# Side-chain replacements in a minibinder against a Rieske protein

The target is a Rieske (2Fe-2S) protein from unclassified Moraxellaceae.

Target sequence: MSEQSIAASTAIVEGQLFSAKVNGEAVIVTRISNKLKAYSAKCPHMGLPLASGKVANGTLTCKFHGAEFDLATGSNIKWVDSFAGIPLPKFTHNMLAMGKKPCGLKHYNVSERDGQVYVTVQA

Starting binder sequence: QNLLDGFEFDDDPDDYPAYERHYRLGRRLYRFFRRNAANTREGRRYIRAFEEYRRLFERYRRRHQ

Predicted complex (target, then binder):
């Protein structure tokens, strides 16, 4: 287990994603209701990067296939329903899912001290 | 072209395999719509969007060759 400082506390803005690499792991960090959260930056559907996803009202939407996640909990809210932002009809959603069942984000431990944010991989 | 305004690929080489899988999935859907739903509004929208996405992806792929 290694703990790595990834940013000053002021760099982690409420409702916005901060991207980092920690020991080769792509990580996103955010503040939701003034609490730090850290997750894998790879979407659990097909491993596509989440860092450029849309964040609104504490919900992260993957821009590739439309899966939505609650950033406070990492839980999946809505599964895949689009391709590159283009909505797809329901009869295609099983094809789009590629056999992956709905699942949430992978969690990492995150902490804050002395004005710095630390992430631990392999939690 | 305007259907994908603001869509970008990052340049992290670690993401390239996932982008390839994404492209192949989109192409499978494209062929499905062309065969089965090309005369519907939804099908035409997807077909047009994927043709634009293909151009973006091909440009991206050339940067990483």
């Amino acid at each position: 287990m290694s703990e790595q400082s990834i940013a000053a506390s002021t760099a982690i803005v409420e409702g916005q994603l901060f991207s980092a690499k920690v020991n080769g792991e792509a990580v996103i960090v955010t503040r939701i209701s003034n609490k730090l959260k850290a997750y894998s930056a790879k979407c659990p559907h097909m491993g596509l990067p989440l860092a450029s996803g849309k964040v609104a009202n504490g919900t992260l939407t993957c821009k590739f296939h439309g899966a939505e996640f609650d950033l406070a909990t990492g839980s999946n809210i809505k599964w895949v329903d689009s391709f590159a932002g283009i909505p797809l009809p329901k009869f295609t959603h099983n094809m789009l899912a590629m056999g992956k069942k709905p699942c949430g984000l992978k969690h990492y431990n995150v902490s804050e001290r002395d004005g710095q944010v630390y992430v631990t991989v392999q939690a | 072209q305007n259907l994908l305004d603001g869509f970008e690929f990052d340049d992290d080489p670690d993401d390239y395999p996932a982008y390839e899988r994404h492209y192949r999935l989109g192409r499978r859907l494209y062929r499905f719509f062309r065969r089965n739903a090309a005369n519907t509004r939804e099908g035409r929208r997807y077909i047009r969007a994927f043709e634009e996405y293909r151009r973006l992806f091909e440009r991206y792929r050339r940067r990483h060759q």

Every structure and every effect on binding below is a computational prediction, not a measurement.

## Trial 1: L3A

Binder L3 sits in the N-terminal loop and only grazes target I86. According to the prediction, the L3A variant binds no differently from the parent sequence, which stays in place. A3 rests against target G85, while binder L4 loses I86. The leucine at position 3 probably contributes little.

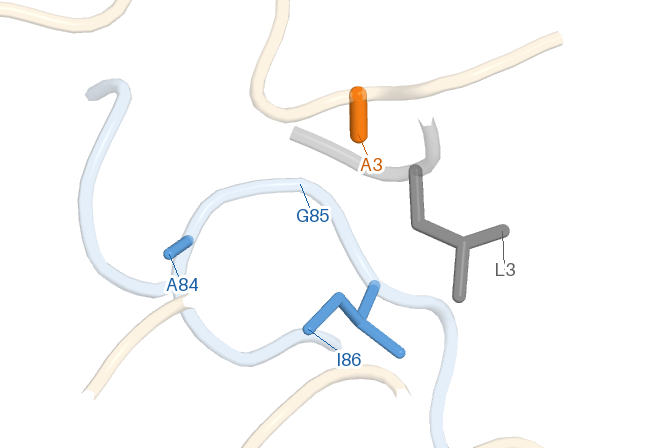
L3A near target A84, G85 and I86, with the old binder overlaid on the new pose, the old side chain gray, the new one orange and target residues blue. Dashes in these pictures mark polar contacts in a single prediction; only those that persist from model to model count as bonds in the text.

## Trial 2: L25D/R28N/L29V/Y46M

In binder helix 1, L25 nestles among target M46, H65, L96 and M98, R28 skims M95 and M98, and L29 touches M95. Y46, in helix 2, lies against target F83 and L88. For predicted binding, this combination is strongly detrimental and is dropped.

V29 and M46 of the binder keep their partners, but D25 makes only glancing contact, N28 has no steady partner, and binder H22 loses its hydrogen bond to target H65. A carboxylate in a largely nonpolar pocket is the likeliest culprit, though it is not tested alone.

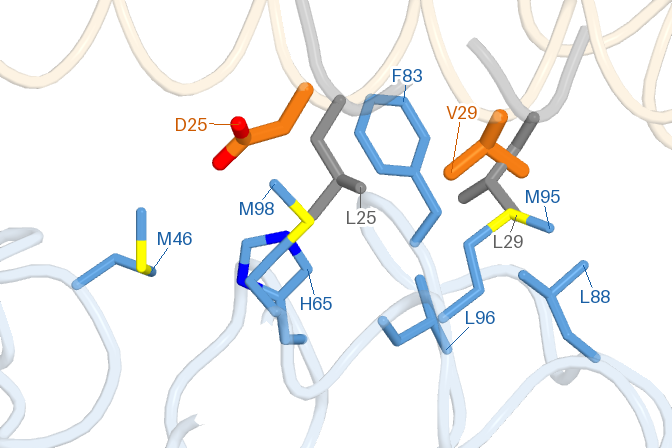
L25D and L29V with target M46, H65, F83, L88, M95, L96 and M98.

## Trial 3: F32S

Binder F32, in helix 1, leans on target F91 and M95. With F32S, affinity will probably stay put, and the parent sequence stands. Serine makes no lasting contact, but binder L25 picks up target M95 and L29 picks up T92. These neighbors may compensate for the missing ring.

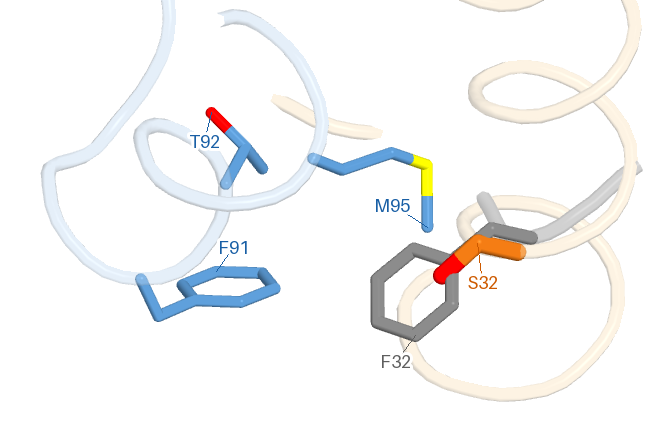
F32S beside target F91, T92 and M95.

## Trial 4: Y46V

This replacement shortens binder Y46, which covers target F83 and L88. The variant is predicted to bind about as well as the parent sequence and is not adopted. Valine just brushes target I86 and L88. The binder loses other contacts with I86 and P89 but gains some with M46 and G47, perhaps an even trade.

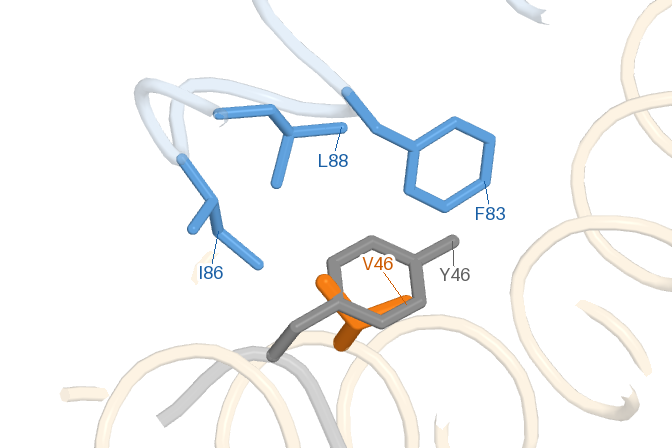
Y46V with target F83, I86 and L88.

## Trial 5: L25F

Binder L25, between target M46, H65, L96 and M98, becomes aromatic. As far as modelled binding goes, L25F is detrimental, so leucine stays. The ring reaches target M95, L96 and M98 but leaves M46 and H65, and binder F32 loses M95. This pocket seems to select for shape as well as hydrophobicity.

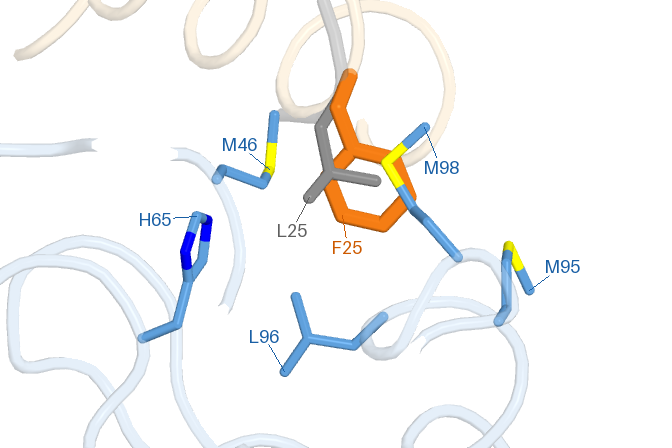
L25F among target M46, H65, M95, L96 and M98.

## Trial 6: L3S/R21L/L25M/L29I

Binder L3 grazes target I86, R21 hydrogen-bonds to the backbone of M46, L25 fills the pocket beside it, and L29 meets M95. With these replacements, affinity is expected to decrease, and none is kept.

S3 remains peripheral, M25 retains leucine's partners, and I29 adds target L88. L21 touches target M46 but cannot donate a side-chain hydrogen bond. That loss could explain the decline, as could a more flexible residue at position 25.

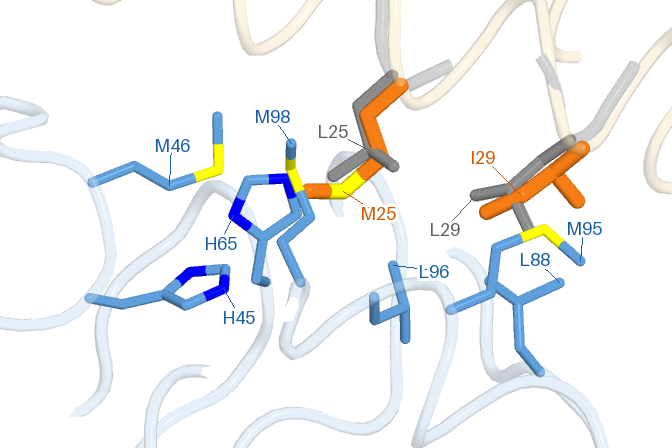
L25M and L29I with target H45, M46, H65, L88, M95, L96 and M98.

## Trial 7: D10T/L29Y/F32M/F33L

Binder D10, in the loop, skims target P49. Along helix 1, L29 touches target M95, F32 touches F91 and M95, and F33 sits against L88, P89 and T92. The prediction has this variant binding far worse than the parent sequence, and it is discarded.

T10 settles on target P49, and Y29 spreads over L88, T92, M95 and L96, hydrogen-bonding to the backbone of T92 and L96. However, M32 keeps only M95, L33 has no stable contact, and binder F50 and Y53 leave target F83. Since F32S is tolerated, losing F33 or crowding by Y29 looks more suspect than losing F32.

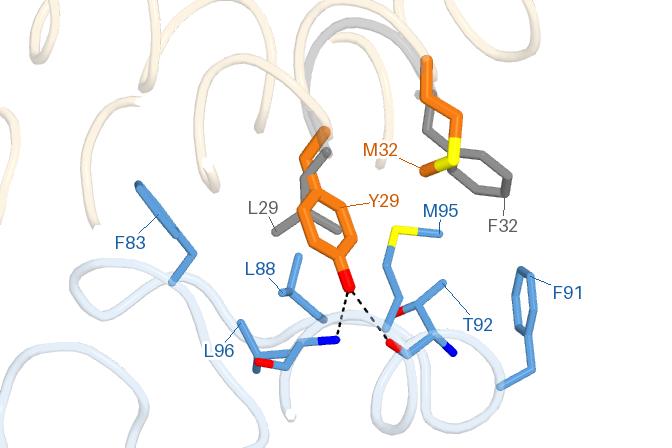
L29Y and F32M with target F83, L88, F91, T92, M95 and L96.

## Trial 8: D15V/H22V/E42Y/Y46F

In helix 1, binder D15 touches target P49, while H22 lies among L48, F64, H65 and F83 and hydrogen-bonds to H65. In helix 2, E42 skims target P89 and Y46 covers F83 and L88. For computed binding, the set is severely detrimental and goes no further.

V15 and F46 keep their partners, and Y42 gains packing and backbone hydrogen bonds around target P87 and L88. V22 still fits against target H65 but cannot hydrogen-bond to it. That missing bond is a plausible cause, though the replacements cannot be separated.

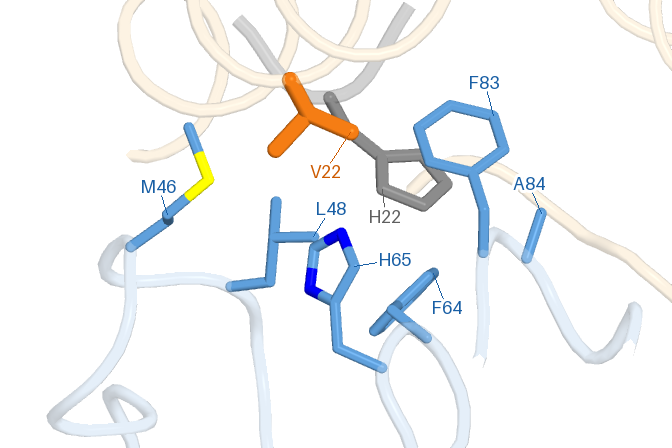
H22V with target M46, L48, F64, H65, F83 and A84.

## Trial 9: L4I/G26A/F50Y/Y53F

Binder L4, in the loop, touches target I86, and G26, in helix 1, barely reaches F83. In helix 2, F50 contacts target F83, and Y53 contacts F83 and A84. With these replacements, affinity will probably increase, and the variant becomes the parent sequence.

A26 now presses on target F83 and F53 stays on it, while I4 and Y50 show no steady contact in this model. Alanine may fill a small gap, and it generally favors a helix more than glycine does, but no single replacement can be credited.

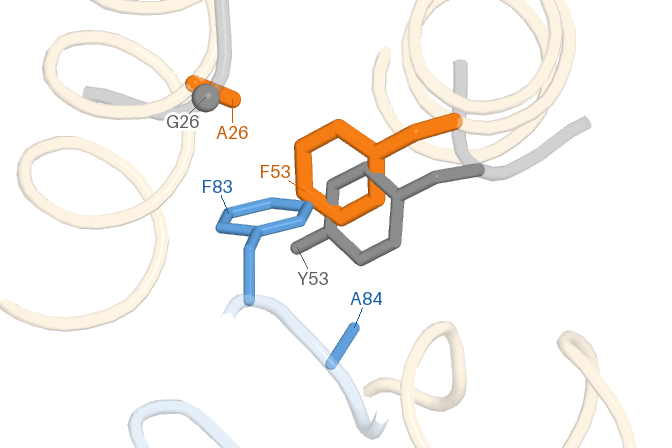
Y53F and G26A beside target F83 and A84.

## Trial 10: D5S

In the new parent sequence, binder loop residue D5 makes a backbone hydrogen bond with target K63. D5S is predicted to bind much like its parent and is not retained. Serine only brushes K63, so neither that bond nor the negative charge appears essential.

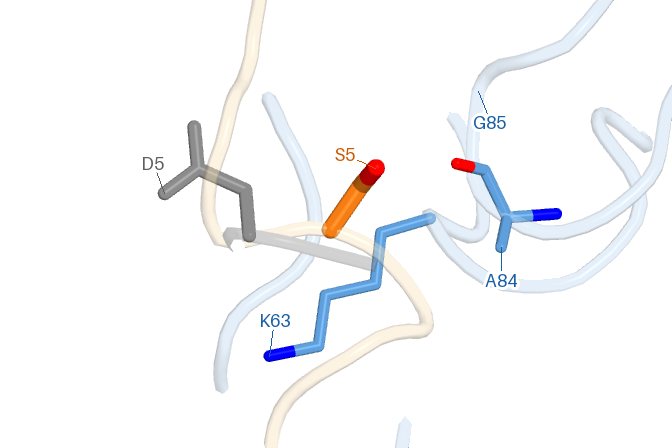
D5S near target K63, A84 and G85.

## Trial 11: H22D

Binder H22 touches target L48, F64, H65 and F83 and hydrogen-bonds to H65. As far as predicted binding goes, H22D is beneficial, and it joins the parent sequence.

D22 keeps the hydrogen bond and still meets target L48 and F83. Elsewhere, binder F7 regains target F64, Y46 regains L88, and E8 regains a backbone hydrogen bond with K63. A compact carboxylate may be a better acceptor for the histidine while leaving its neighbors room to settle.

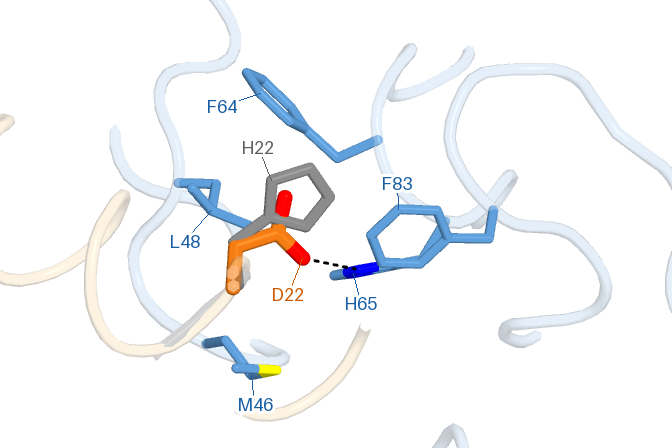
H22D with target M46, L48, F64, H65 and F83.

## Trial 12: E8R

Binder E8 holds target K63 through that backbone hydrogen bond in the loop. With E8R, affinity is expected to stay about the same, and E8 remains. R8 makes the same bond, which probably explains why reversing the charge matters so little.

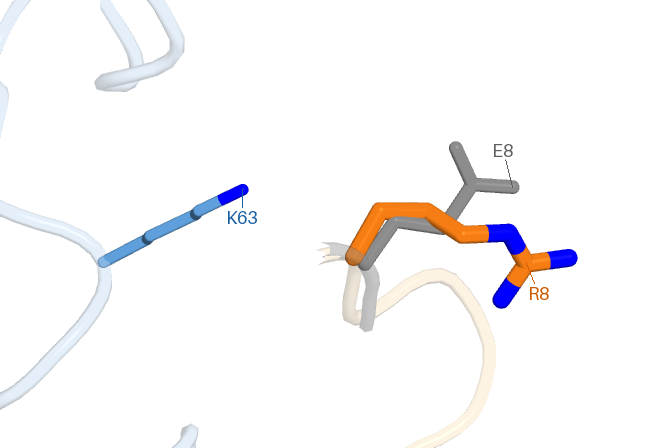
E8R beside target K63.

## Trial 13: D12E

Binder loop residue D12 forms a salt bridge with target K21. According to the prediction, D12E binds worse than the parent sequence, so aspartate stays. The salt bridge survives, but binder E8 loses its bond to target K63 and E42 leaves P89. The longer side chain may disturb the loop, though the local contacts offer no clear explanation.

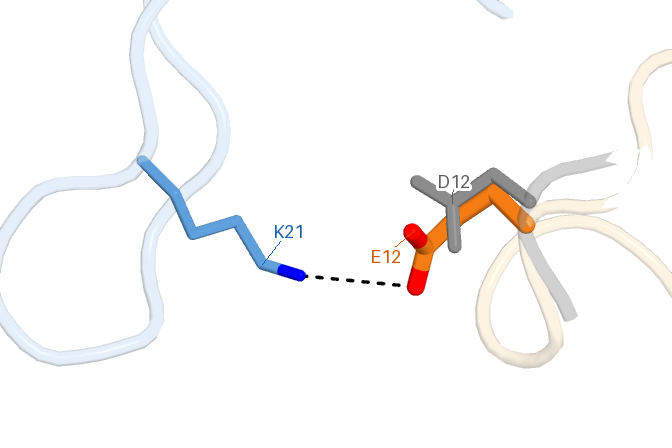
D12E beside target K21.

## Trial 14: F7Q

Binder F7 reaches from the loop to target F64 and A84. For modelled binding, F7Q is detrimental and is set aside. Glutamine makes only slight contact with either residue, and binder E8 again releases target K63. The ring probably anchors the loop on a nonpolar patch that suits an amide poorly.

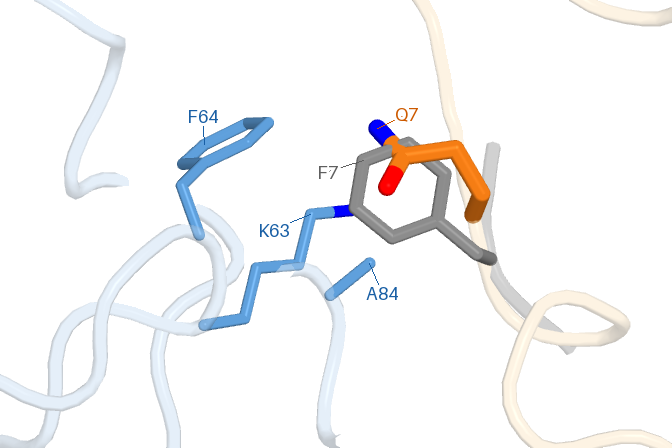
F7Q with target K63, F64 and A84.

## Trial 15: D22W

Binder D22 hydrogen-bonds to target H65 and touches L48 and F83. With tryptophan here, affinity will probably decrease, so D22 is kept. W22 also hydrogen-bonds to H65 and adds packing against F64 and H65. Yet binder F7, E8 and A49 lose their hold on target A84, K63 and I86, respectively, suggesting that its bulk displaces other parts of the binder.

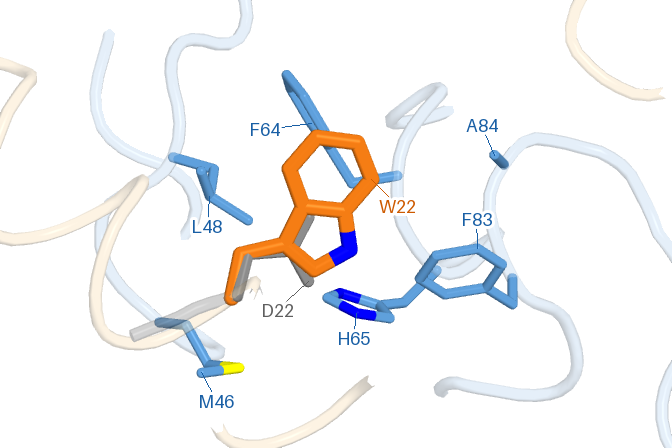
D22W among target M46, L48, F64, H65, F83 and A84.

## Trial 16: D22Q

Here binder D22, the partner of target H65, becomes a longer, neutral amide. The variant is computed to bind worse than the parent sequence and is not carried forward. Q22 makes the same contacts as aspartate, but binder I4, E8 and Y46 lose target I86, K63 and L88, respectively. With histidine, tryptophan and glutamine all trailing aspartate, the hydrogen bond alone seems insufficient: short reach, negative charge or both probably matter.

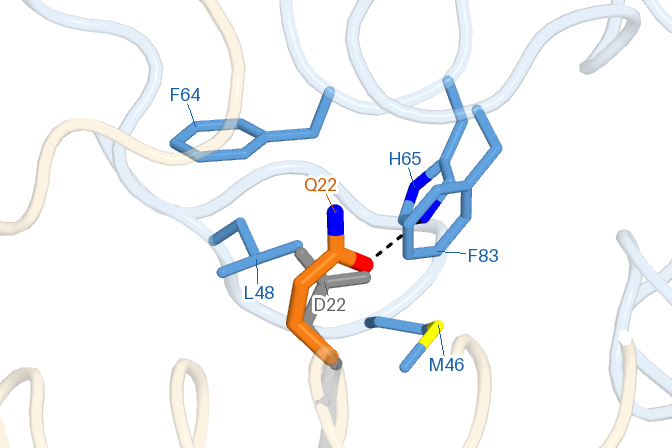
D22Q with target M46, L48, F64, H65 and F83.

## Trial 17: D15S/F33N/E42D/Y46L

Binder D15 touches target P49, F33 touches L88, P89 and T92, E42 touches P89, and Y46 touches F83 and L88. For predicted binding, these replacements are highly detrimental, and the parent sequence stands.

S15 and D42 make only faint contacts, N33 has no steady partner, and L46 keeps just target F83. The binder thus gives up much of its grip around target L88 and P89. Because Y46V is tolerated, F33N is the stronger suspect, although it is not isolated.

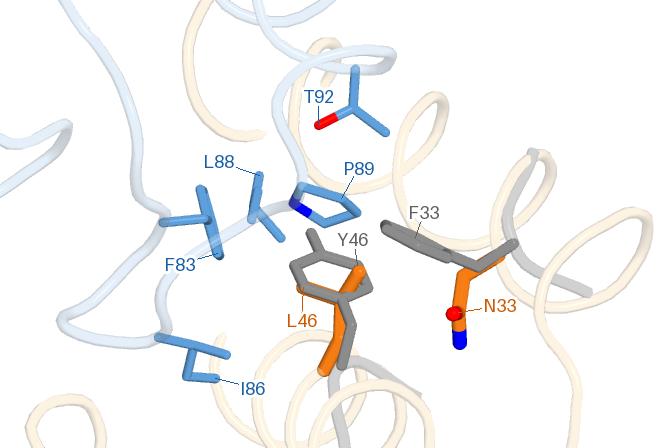
Y46L and F33N with target F83, I86, L88, P89 and T92.

## Trial 18: D15W/A18W/L25N/F33Y

Along helix 1, binder D15 meets target P49, A18 meets L48, L25 fills the pocket by M46 and H65, and F33 covers L88, P89 and T92. With these replacements, affinity is expected to fall sharply, and they are rejected.

The pose shifts. Both tryptophans land on target M46 and K100, N25 hydrogen-bonds to the backbone of M95, and Y33 retains only L88. Added bulk and a polar residue at position 25 may together make the original fit untenable.

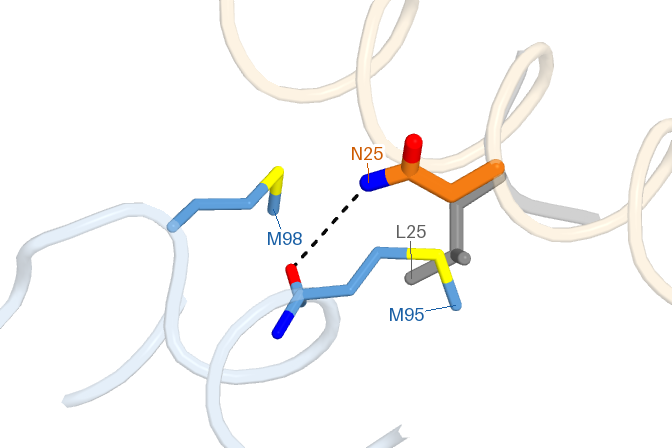
L25N near target M95 and M98, with the old binder overlaid on the new pose.

## What the predictions favor against this target

The best design is the trial 11 variant, carrying L4I/H22D/G26A/F50Y/Y53F. Its interface is modelled with confidence, and it is predicted to bind far better than the starting design.

Final binder sequence: QNLIDGFEFDDDPDDYPAYERDYRLARRLYRFFRRNAANTREGRRYIRAYEEFRRLFERYRRRHQ

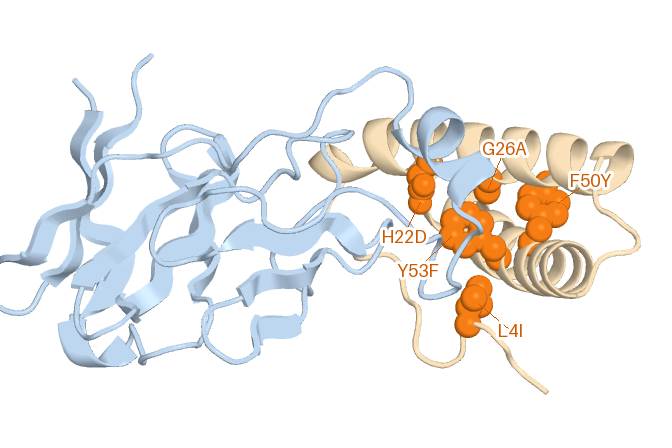
The final complex, with the target pale blue, the binder pale orange and side chains that differ from the start as orange spheres.

The predictions favor a mostly nonpolar interface around a well-placed polar contact. Binder position 22 does best with a short, acidic side chain facing target H65. Position 25 favors leucine in the pocket of target M46, H65, L96 and M98. In the loop, F7 supplies a ring for target F64 and A84, and aspartate suits target K21 better than glutamate at position 12.

Evidence from combined replacements is less certain. It supports phenylalanine at binder position 33 against target L88, P89 and T92, a hydrogen-bond donor at 21 for the backbone of target M46, and A26 and F53 against target F83. Binder positions 3, 5, 8, 32 and 46 each tolerate the single replacement tried.

The predictions argue against bulk at binder position 22, aromatic or polar residues at 25, and giving up F7 or F33. New contacts at a replaced residue are no guarantee of improvement, since they often come with losses elsewhere in the interface.